# Tuning a minibinder for a nucleotidyltransferase domain-containing protein

How does a small helical protein hold on to a surface that is oily in one place and charged in the next? This site, on a nucleotidyltransferase domain-containing protein from Verrucomicrobiota, displays aromatic rings on a helix, with acidic and basic side chains on nearby strands and loops. A binder must cover the rings while leaving the charges with partners or water.

Target sequence: MPLAQVDRPPAGLLRGTLGEAEAAELVRGLADFDPAVIYLFGSAARGATHRESDLDVAFLPPEPCDAWAVFQAAQALALRLRREVDLVDLRRASTVLCKEVLRTGRRLATFRAREADEFEMYTLSDYARLNEERAPILRALGVPLSSRA

Starting binder, 68 residues: SEEEEEAARELRELEAALKRMKRRYRKGMVLLEELRDSPRNGEHRADLKALRQTIRMYEVEVARRRAQ

Computed backbone of the complex, before any changes:
């Protein structure tokens, strides 16, 4: 029934660190969480990896998932893939972590593009707003603001 | 020989799997504490107990193969 398209990293560009079968297993293992989008992020997404590297994977469910269920899904995937798998529920993650996923990651699979786009836009807006809200306090304390706006 | 190389490869695979399961167990114990007030705490404890039993089985098998 799902018509989701698995986003495949280009062969050779990142040295082919995630195969099509591995991507399919990740998608299958997260299906019960009904994700709008799944990201591969961290070192694997930046192309500094080989097949033995940890897989940092984030997903966007409609609502925050049960943390134990996510833990069990990561364990099941690690067994099947014979690789360490860390799963991030983007509905529970901090704004800083969500930003890191977007900065270092790419969409592995997209099931509801509009929902994913809205998440990304909102996350970037929250990050900018948070920095702006802290600026008066930091200036009063004499602390330089980050180099980011 | 091919048989010796295959046995060494299988042992390394078992050792890698054992290392991954031990890491998973440690993460599960941290999460168990974070969820200590959950009404499902008994279920979570049972899941970790099963994982620990699997770890022990792997430890025995690794030890057996190293003795060969």
């Amino acid at each position: 029934m799902p018509l989701a398209q698995v986003d495949r990293p280009p062969a050779g560009l990142l040295r082919g660190t995630l195969g099509e079968a591995e991507a399919a297993e990740l998608v299958r293992g997260l299906a019960d969480f009904d994700p709008a989008v799944i990201y591969l992020f961290g070192s694997a997404a930046r192309g500094a990896t080989h097949r033995e590297s940890d897989l940092d994977v984030a997903f966007l469910p409609p609502e925050p998932c049960d943390a134990w269920a996510v833990f069990q899904a990561a364990q099941a995937l690690a067994l099947r893939l014979r690789r360490e798998v860390d799963l991030v529920d983007l509905r529970r993650a901090s704004t800083v972590l969500c930003k890191e996923v977007l900065r270092t990651g790419r969409r592995l699979a997209t099931f509801r593009a509009r929902e994913a786009d809205e998440f990304e836009m909102y996350t970037l807006s929250d990050y900018a707003r948070l920095n702006e809200e802290r600026a008066p306090i930091l200036r009063a304390l004499g602390v330089p603001l980050s180099s980011r706006a | 020989s091919e048989e010796e190389e295959e046995a060494a490869r299988e042992l390394r695979e078992l050792e890698a799997a054992l290392k991954r399961m031990k890491r998973r167990y440690r993460k599960g114990m941290v999460l168990l504490e974070e969820l200590r007030d959950s009404p499902r705490n008994g279920e979570h404890r049972a899941d970790l107990k099963a994982l620990r039993q699997t770890i022990r089985m792997y430890e025995v098998e690794v030890a057996r193969r190293r003795a060969q």

All structures and changes in binding here come from computation, not experiment.

The binder's first helix runs from the target's Arg82, Glu84 and Asp86 to its Phe71 and Trp68, and the second helix meets Trp68 too. Each step mutates the template, the best binder so far.

## Step 1: R23M/R24I

The predicted interface for R23M/R24I is far worse than the template's. In the template's first helix, Arg23 forms salt bridges with the target's Asp54 and Glu84. Arg24 also pairs with Glu84, hydrogen-bonds to the target's Val85 backbone and lies against its Ala74 and Gln75. The variant cannot be placed reliably, plausibly because two hydrophobic side chains leave those acids unpartnered.

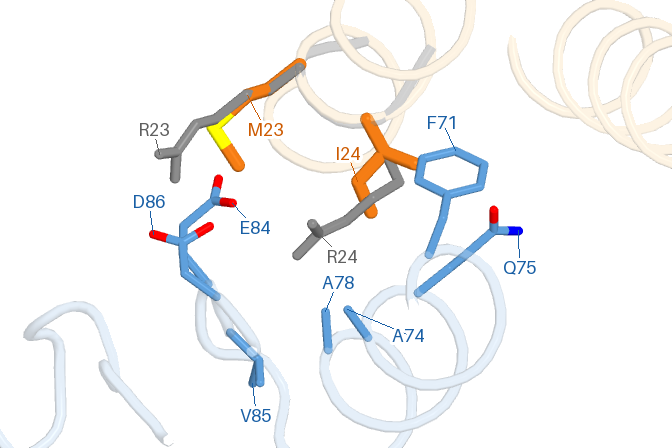
R23M/R24I laid onto the template's pose near target Gln75, Glu84 and Val85, with old side chains gray, new ones orange and target residues blue. The close-ups each come from a single predicted structure, whose polar contacts are dashed; the text goes by what most predictions agree on, which may be fewer bonds.

## Step 2: H44M/D47Q

With H44M/D47Q, predicted binding suffers badly. On the template's second helix, His44 rests against the target's Trp68, while Asp47 hydrogen-bonds to that residue and the target's Gln72. No dependable pose emerges for the variant. Methionine lacks histidine's flat ring and glutamine is longer than aspartate and uncharged, so either could upset the fit.

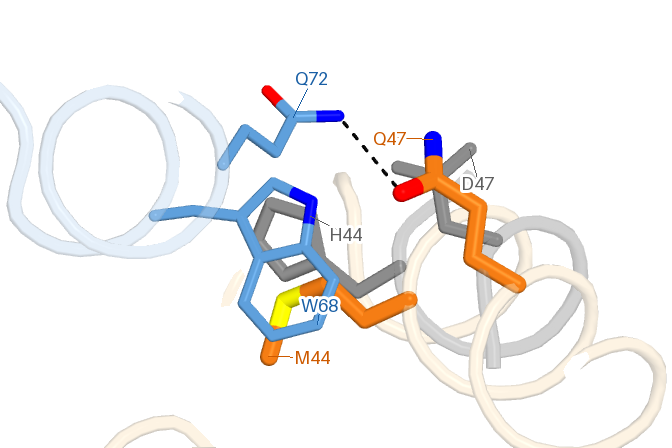
H44M/D47Q beside target Trp68 and Gln72.

## Step 3: L35W/D47A

Introduce L35W/D47A and you get a steep decline in predicted binding. The binder's Leu35, on the first helix, originally touches the target's Trp68, and the variant's position is uncertain. Tryptophan may crowd this spot, and alanine cannot make Asp47's side-chain hydrogen bonds.

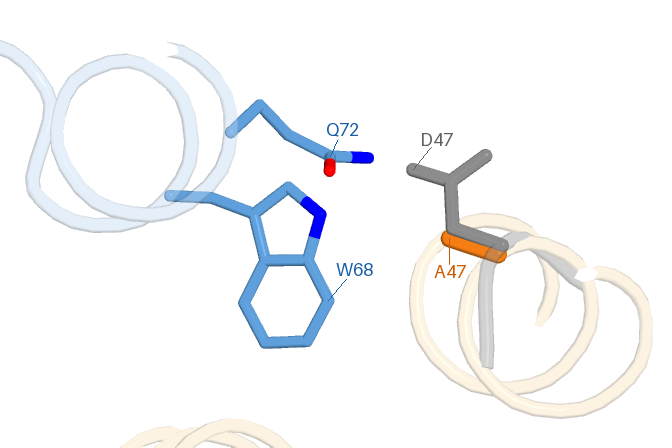
D47A laid onto the template's pose, with target Trp68 and Gln72.

## Step 4: R24A/L32H

The interface with R24A/L32H is predicted to be better than the template's. Ala24 gives up arginine's salt bridge and backbone hydrogen bond, keeping only contact with the target's Gln75. Farther along the first helix, His32 settles against the target's Trp68, which Leu32 only grazed. The binder's Leu48 loses contact with the target's Phe71.

Arg24's polar bonds thus appear dispensable in this combination. The new ring contact may outweigh them, or a smaller residue at 24 may fit more easily. Both mutations enter the template.

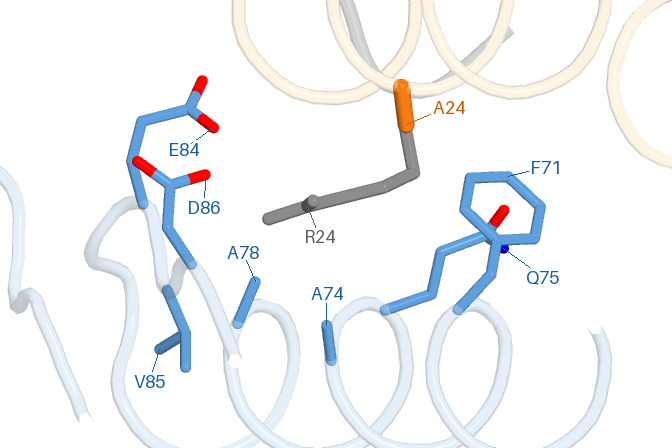
R24A near target Gln75, Glu84 and Val85.

## Step 5: R9E/H44Q

As for R9E/H44Q, predicted binding weakens. Position 9, early in the binder's first helix, has no lasting target contact with either charge. Gln44 still meets the target's Trp68, but an amide may suit that indole less well than histidine's ring does.

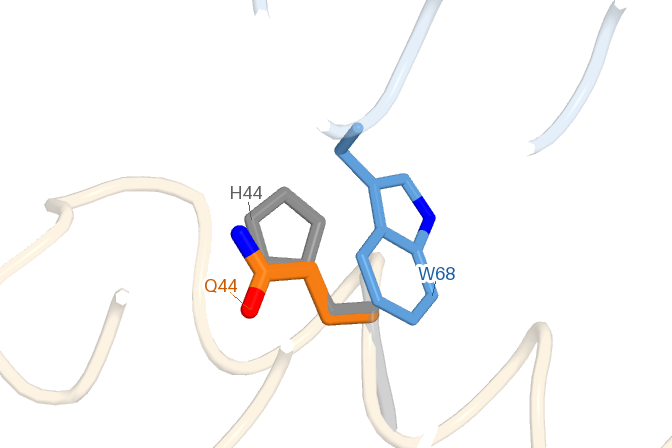
H44Q beside target Trp68, with the template laid onto the new pose.

## Step 6: S38D/A46G

Make S38D/A46G and the computed result is a large drop in binding. Ser38, in the loop between the binder's helices, has no steady target contact, but Asp38 brings negative charge near the target's Asp66, suggesting repulsion. Position 46 stays clear of the target, though flexible glycine could loosen the second helix.

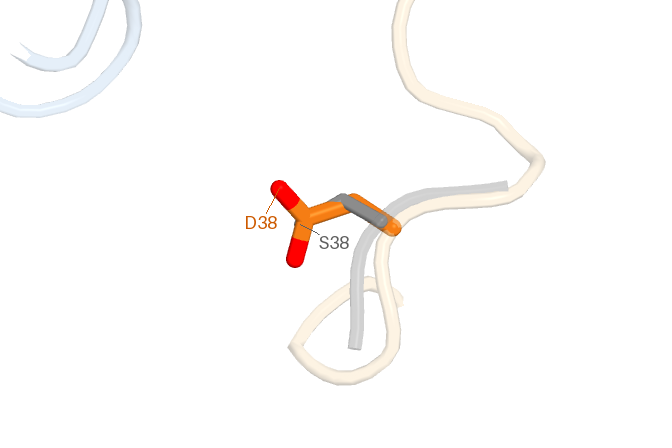
S38D, with no target residue close enough to be drawn.

## Step 7: E43Q/H44Q

E43Q/H44Q gives a poorer predicted interface than the template. Position 43, on the binder's second helix, makes no consistent target contact before or after, and Gln44 stays against the target's Trp68. The binder's Lys27 even gains a salt bridge with the target's Glu84, so an added contact need not mean a better design.

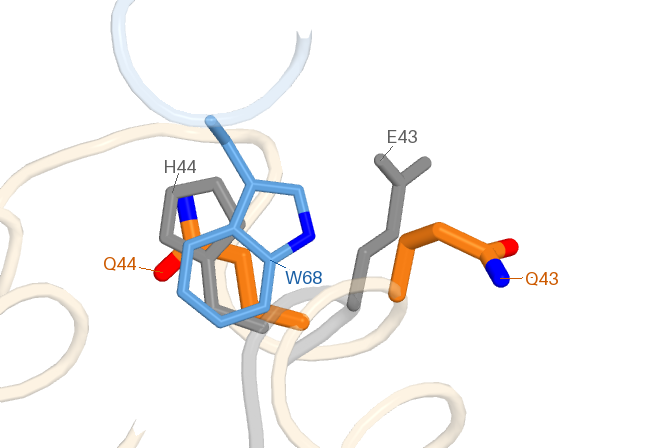
E43Q/H44Q with target Trp68.

## Step 8: D37A/H44Q

In the case of D37A/H44Q, modelled binding declines. Neither Asp37 nor Ala37 in the binder's loop holds on to the target, and Gln44 again touches its Trp68. The contacts offer no explanation, but H44Q is the common factor in these milder losses, which casts suspicion on it.

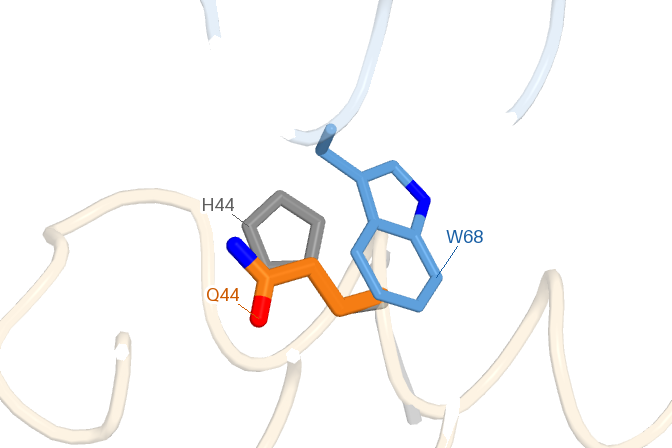
H44Q next to target Trp68.

## Step 9: K27L/L51F

Bring in K27L/L51F and predicted binding falls sharply. The template's Lys27, on the first helix, pairs with the target's Asp86, while Leu51 on the second only brushes the target's Gln75. The variant has no trustworthy pose. Leucine cannot replace the salt bridge, and phenylalanine's bulk may add to the trouble.

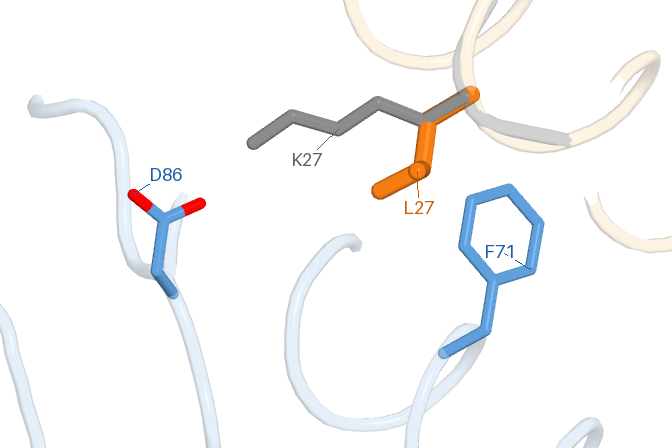
K27L laid onto the template's pose, with target Phe71 and Asp86.

## Step 10: A24S/M57D

The computed interface for A24S/M57D improves on the template's. Where Ala24 sat against the target's Gln75, Ser24 lightly touches both that residue and the target's Phe71. Position 57, on the binder's second helix, has no stable target contact as methionine or aspartate. A small polar side chain may suit the edge of the aromatic patch, but the contacts do not really explain the gain. Both mutations are carried forward.

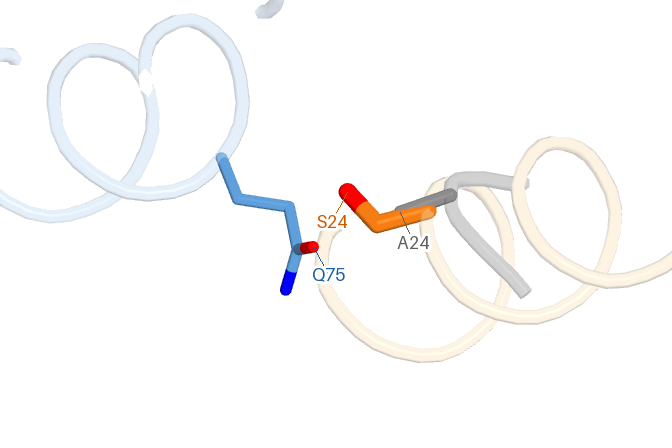
A24S beside target Gln75.

## Step 11: K27M/H44F

Under K27M/H44F, expected binding suffers heavily, and the binder cannot be positioned with confidence. Methionine removes the charge that Lys27 offers the target's Asp86. Phenylalanine keeps a ring for the target's Trp68 but is larger than histidine and lacks its polar nitrogens. Either change could be responsible.

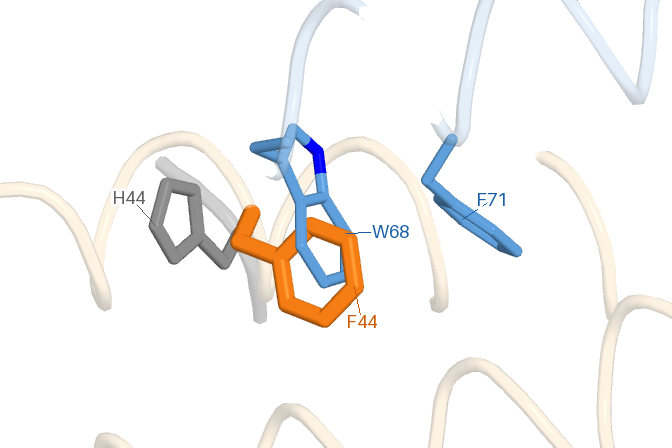
H44F laid onto the template's pose, with target Trp68 and Phe71.

## Step 12: S24V/H32Y

Try S24V/H32Y and the prediction is a large loss of binding. Val24 presses against the target's Gln75 and Tyr32 keeps contact with its Trp68, but the binder shifts. Its Arg20 loses contact with the target's Glu84, and its Leu31 with the target's Ala67. Both replacements are bulkier, and valine branches close to the backbone, so they may push the first helix out of place.

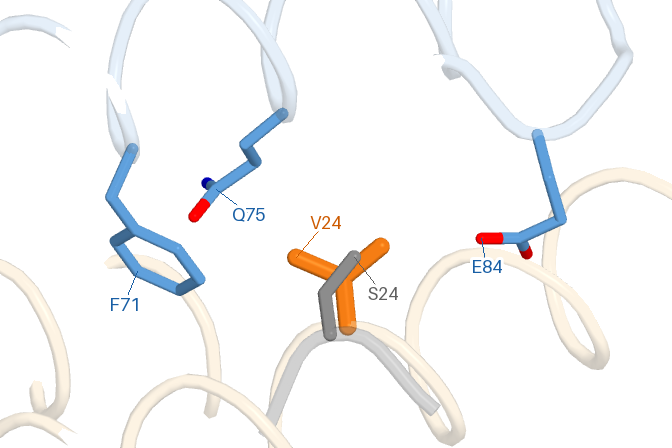
S24V among target Phe71, Gln75 and Glu84.

## Step 13: S24A/A46G

The modelled interface for S24A/A46G falls short of the template's. Ala24 regains its firmer contact with the target's Gln75, while Gly46 remains away from the target. Serine may be the better residue at 24, glycine may weaken the binder's second helix, or both.

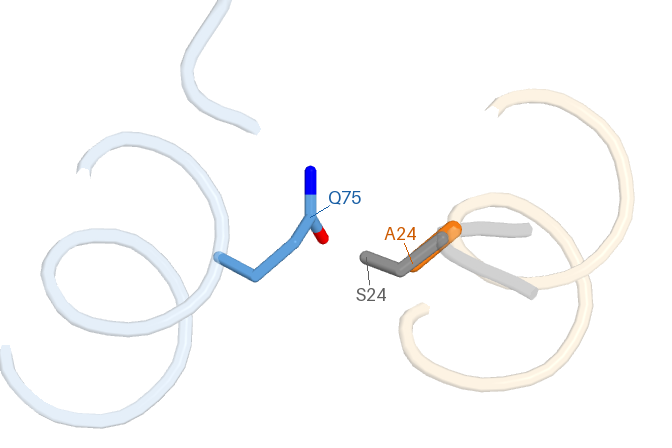
S24A beside target Gln75.

## Step 14: R40N/L48I

When it comes to R40N/L48I, predicted binding is much worse. The template's loop residue Arg40 forms a salt bridge with the target's Asp66, and Leu48 on the second helix nestles against the target's Trp68. No convincing pose is found for the variant. Short, neutral asparagine cannot form that bridge, and isoleucine's different branching may spoil the packing.

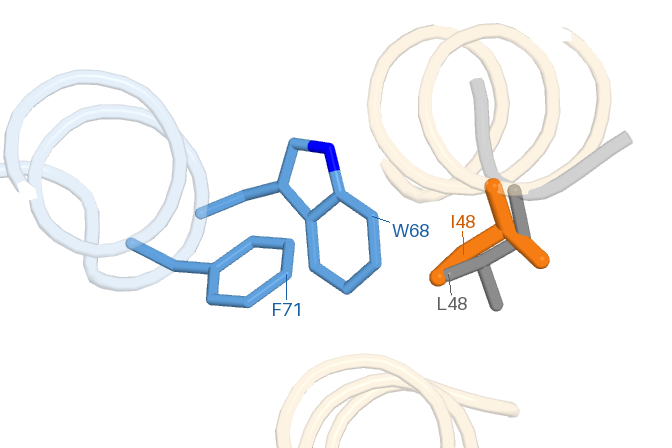
L48I laid onto the template's pose, with target Trp68 and Phe71.

## Step 15: S38D/H44Q

Combine S38D/H44Q and you get a decline in computed binding. Asp38 again puts a like charge near the target's Asp66, and Gln44 takes over histidine's contact with the target's Trp68. Each mutation has appeared only in losing variants, although neither is tested alone.

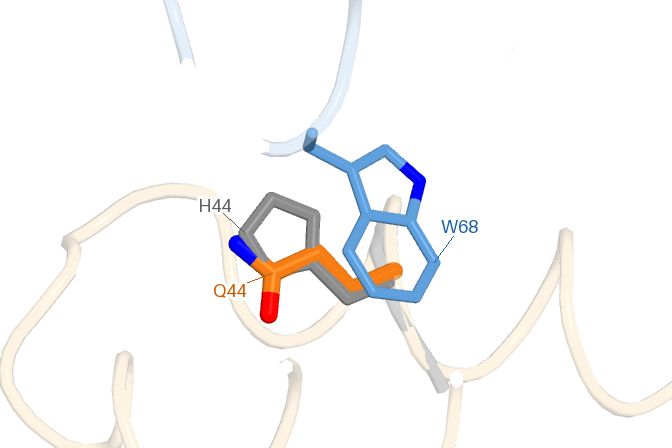
H44Q with target Trp68.

## Step 16: R20E/L31I

R20E/L31I is predicted to make a far weaker interface than the template. On the first helix, Arg20 hydrogen-bonds to the target's Arg82 backbone and lies along its Arg82, Arg83 and Glu84. Leu31 fits against the target's Ala67, Trp68 and Phe71. The variant's placement is unresolved. Glutamate cannot donate that hydrogen bond and may repel Glu84, while isoleucine reshapes a central hydrophobic contact.

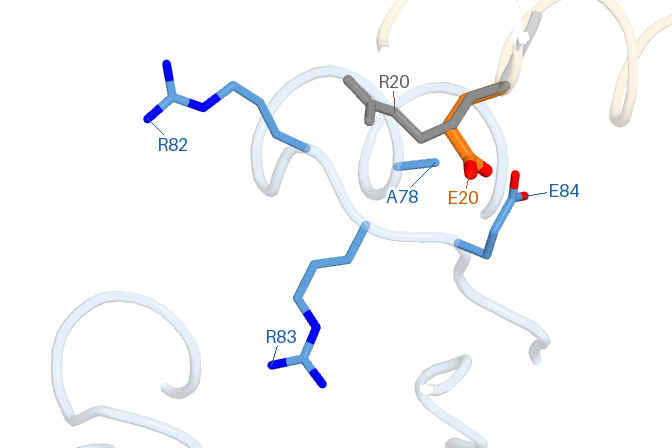
R20E laid onto the template's pose, with target Arg82, Arg83 and Glu84.

## Step 17: E13D/K27R

With E13D/K27R, modelled binding suffers greatly. The template's Glu13, on the first helix, forms a salt bridge with the target's Arg82, which the shorter Asp13 does not maintain. Arg27 keeps the bridge to the target's Asp86, but the pose moves. Both charges are conserved, so reach and shape seem to matter as well.

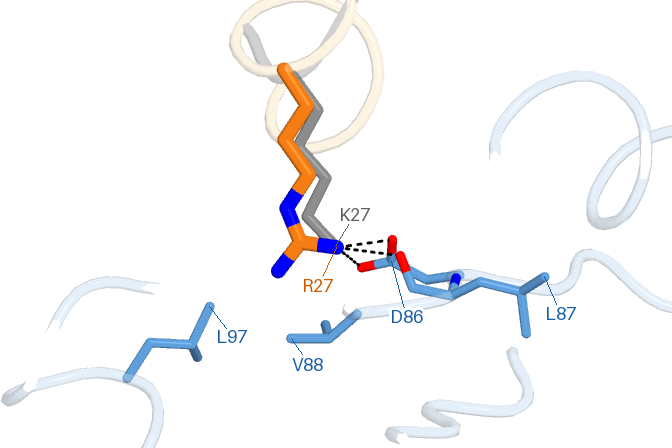
K27R near target Asp86, Leu87, Val88 and Leu97, with the template laid onto the new pose.

## The resulting design

The best design is the template from step 10, which differs from the start by R24S/L32H/M57D. Its predicted binding is far better than the starting binder's, and its interface is modelled with confidence.

Final sequence: SEEEEEAARELRELEAALKRMKRSYRKGMVLHEELRDSPRNGEHRADLKALRQTIRDYEVEVARRRAQ

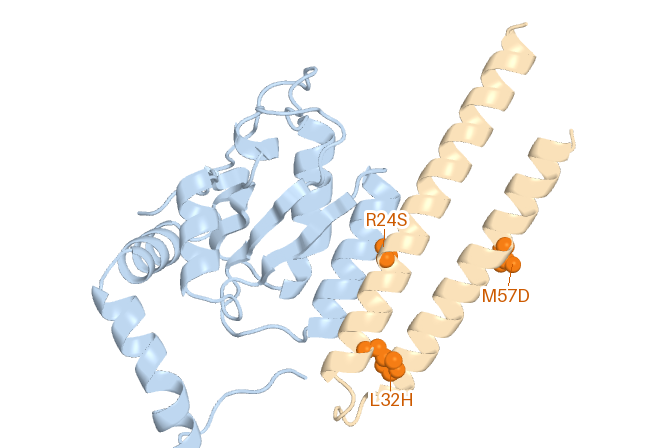
The final complex, with the target pale blue, the binder pale orange and the side chains that differ from the start as orange spheres.

## What this target wants from a binder

Because mutations come in pairs, preferences at single positions are inferences. The predictions favor surrounding the target's Trp68 with leucines at binder positions 31, 35 and 48 and histidines at 32 and 44. The binder's Asp47 adds hydrogen bonds to the target's Trp68 and Gln72, its Leu31 also covers Ala67 and Phe71, and its Leu51 meets Gln75.

Around this core, they favor long charged side chains. The binder's Glu13 pairs with the target's Arg82, Arg23 with Asp54 and Glu84, Lys27 with Asp86, and Arg40 with Asp66. The binder's Arg20 holds the target's Arg82 backbone. Position 24 appears to want something small, with serine in the best design, and Asp57 is retained without a clear interface role.

The predictions argue against removing those salt bridges, replacing His44, and adding bulk or new branching around the target's aromatic rings. They also discourage an acid at binder position 38, near the target's Asp66, and glycine at 46 within the second helix.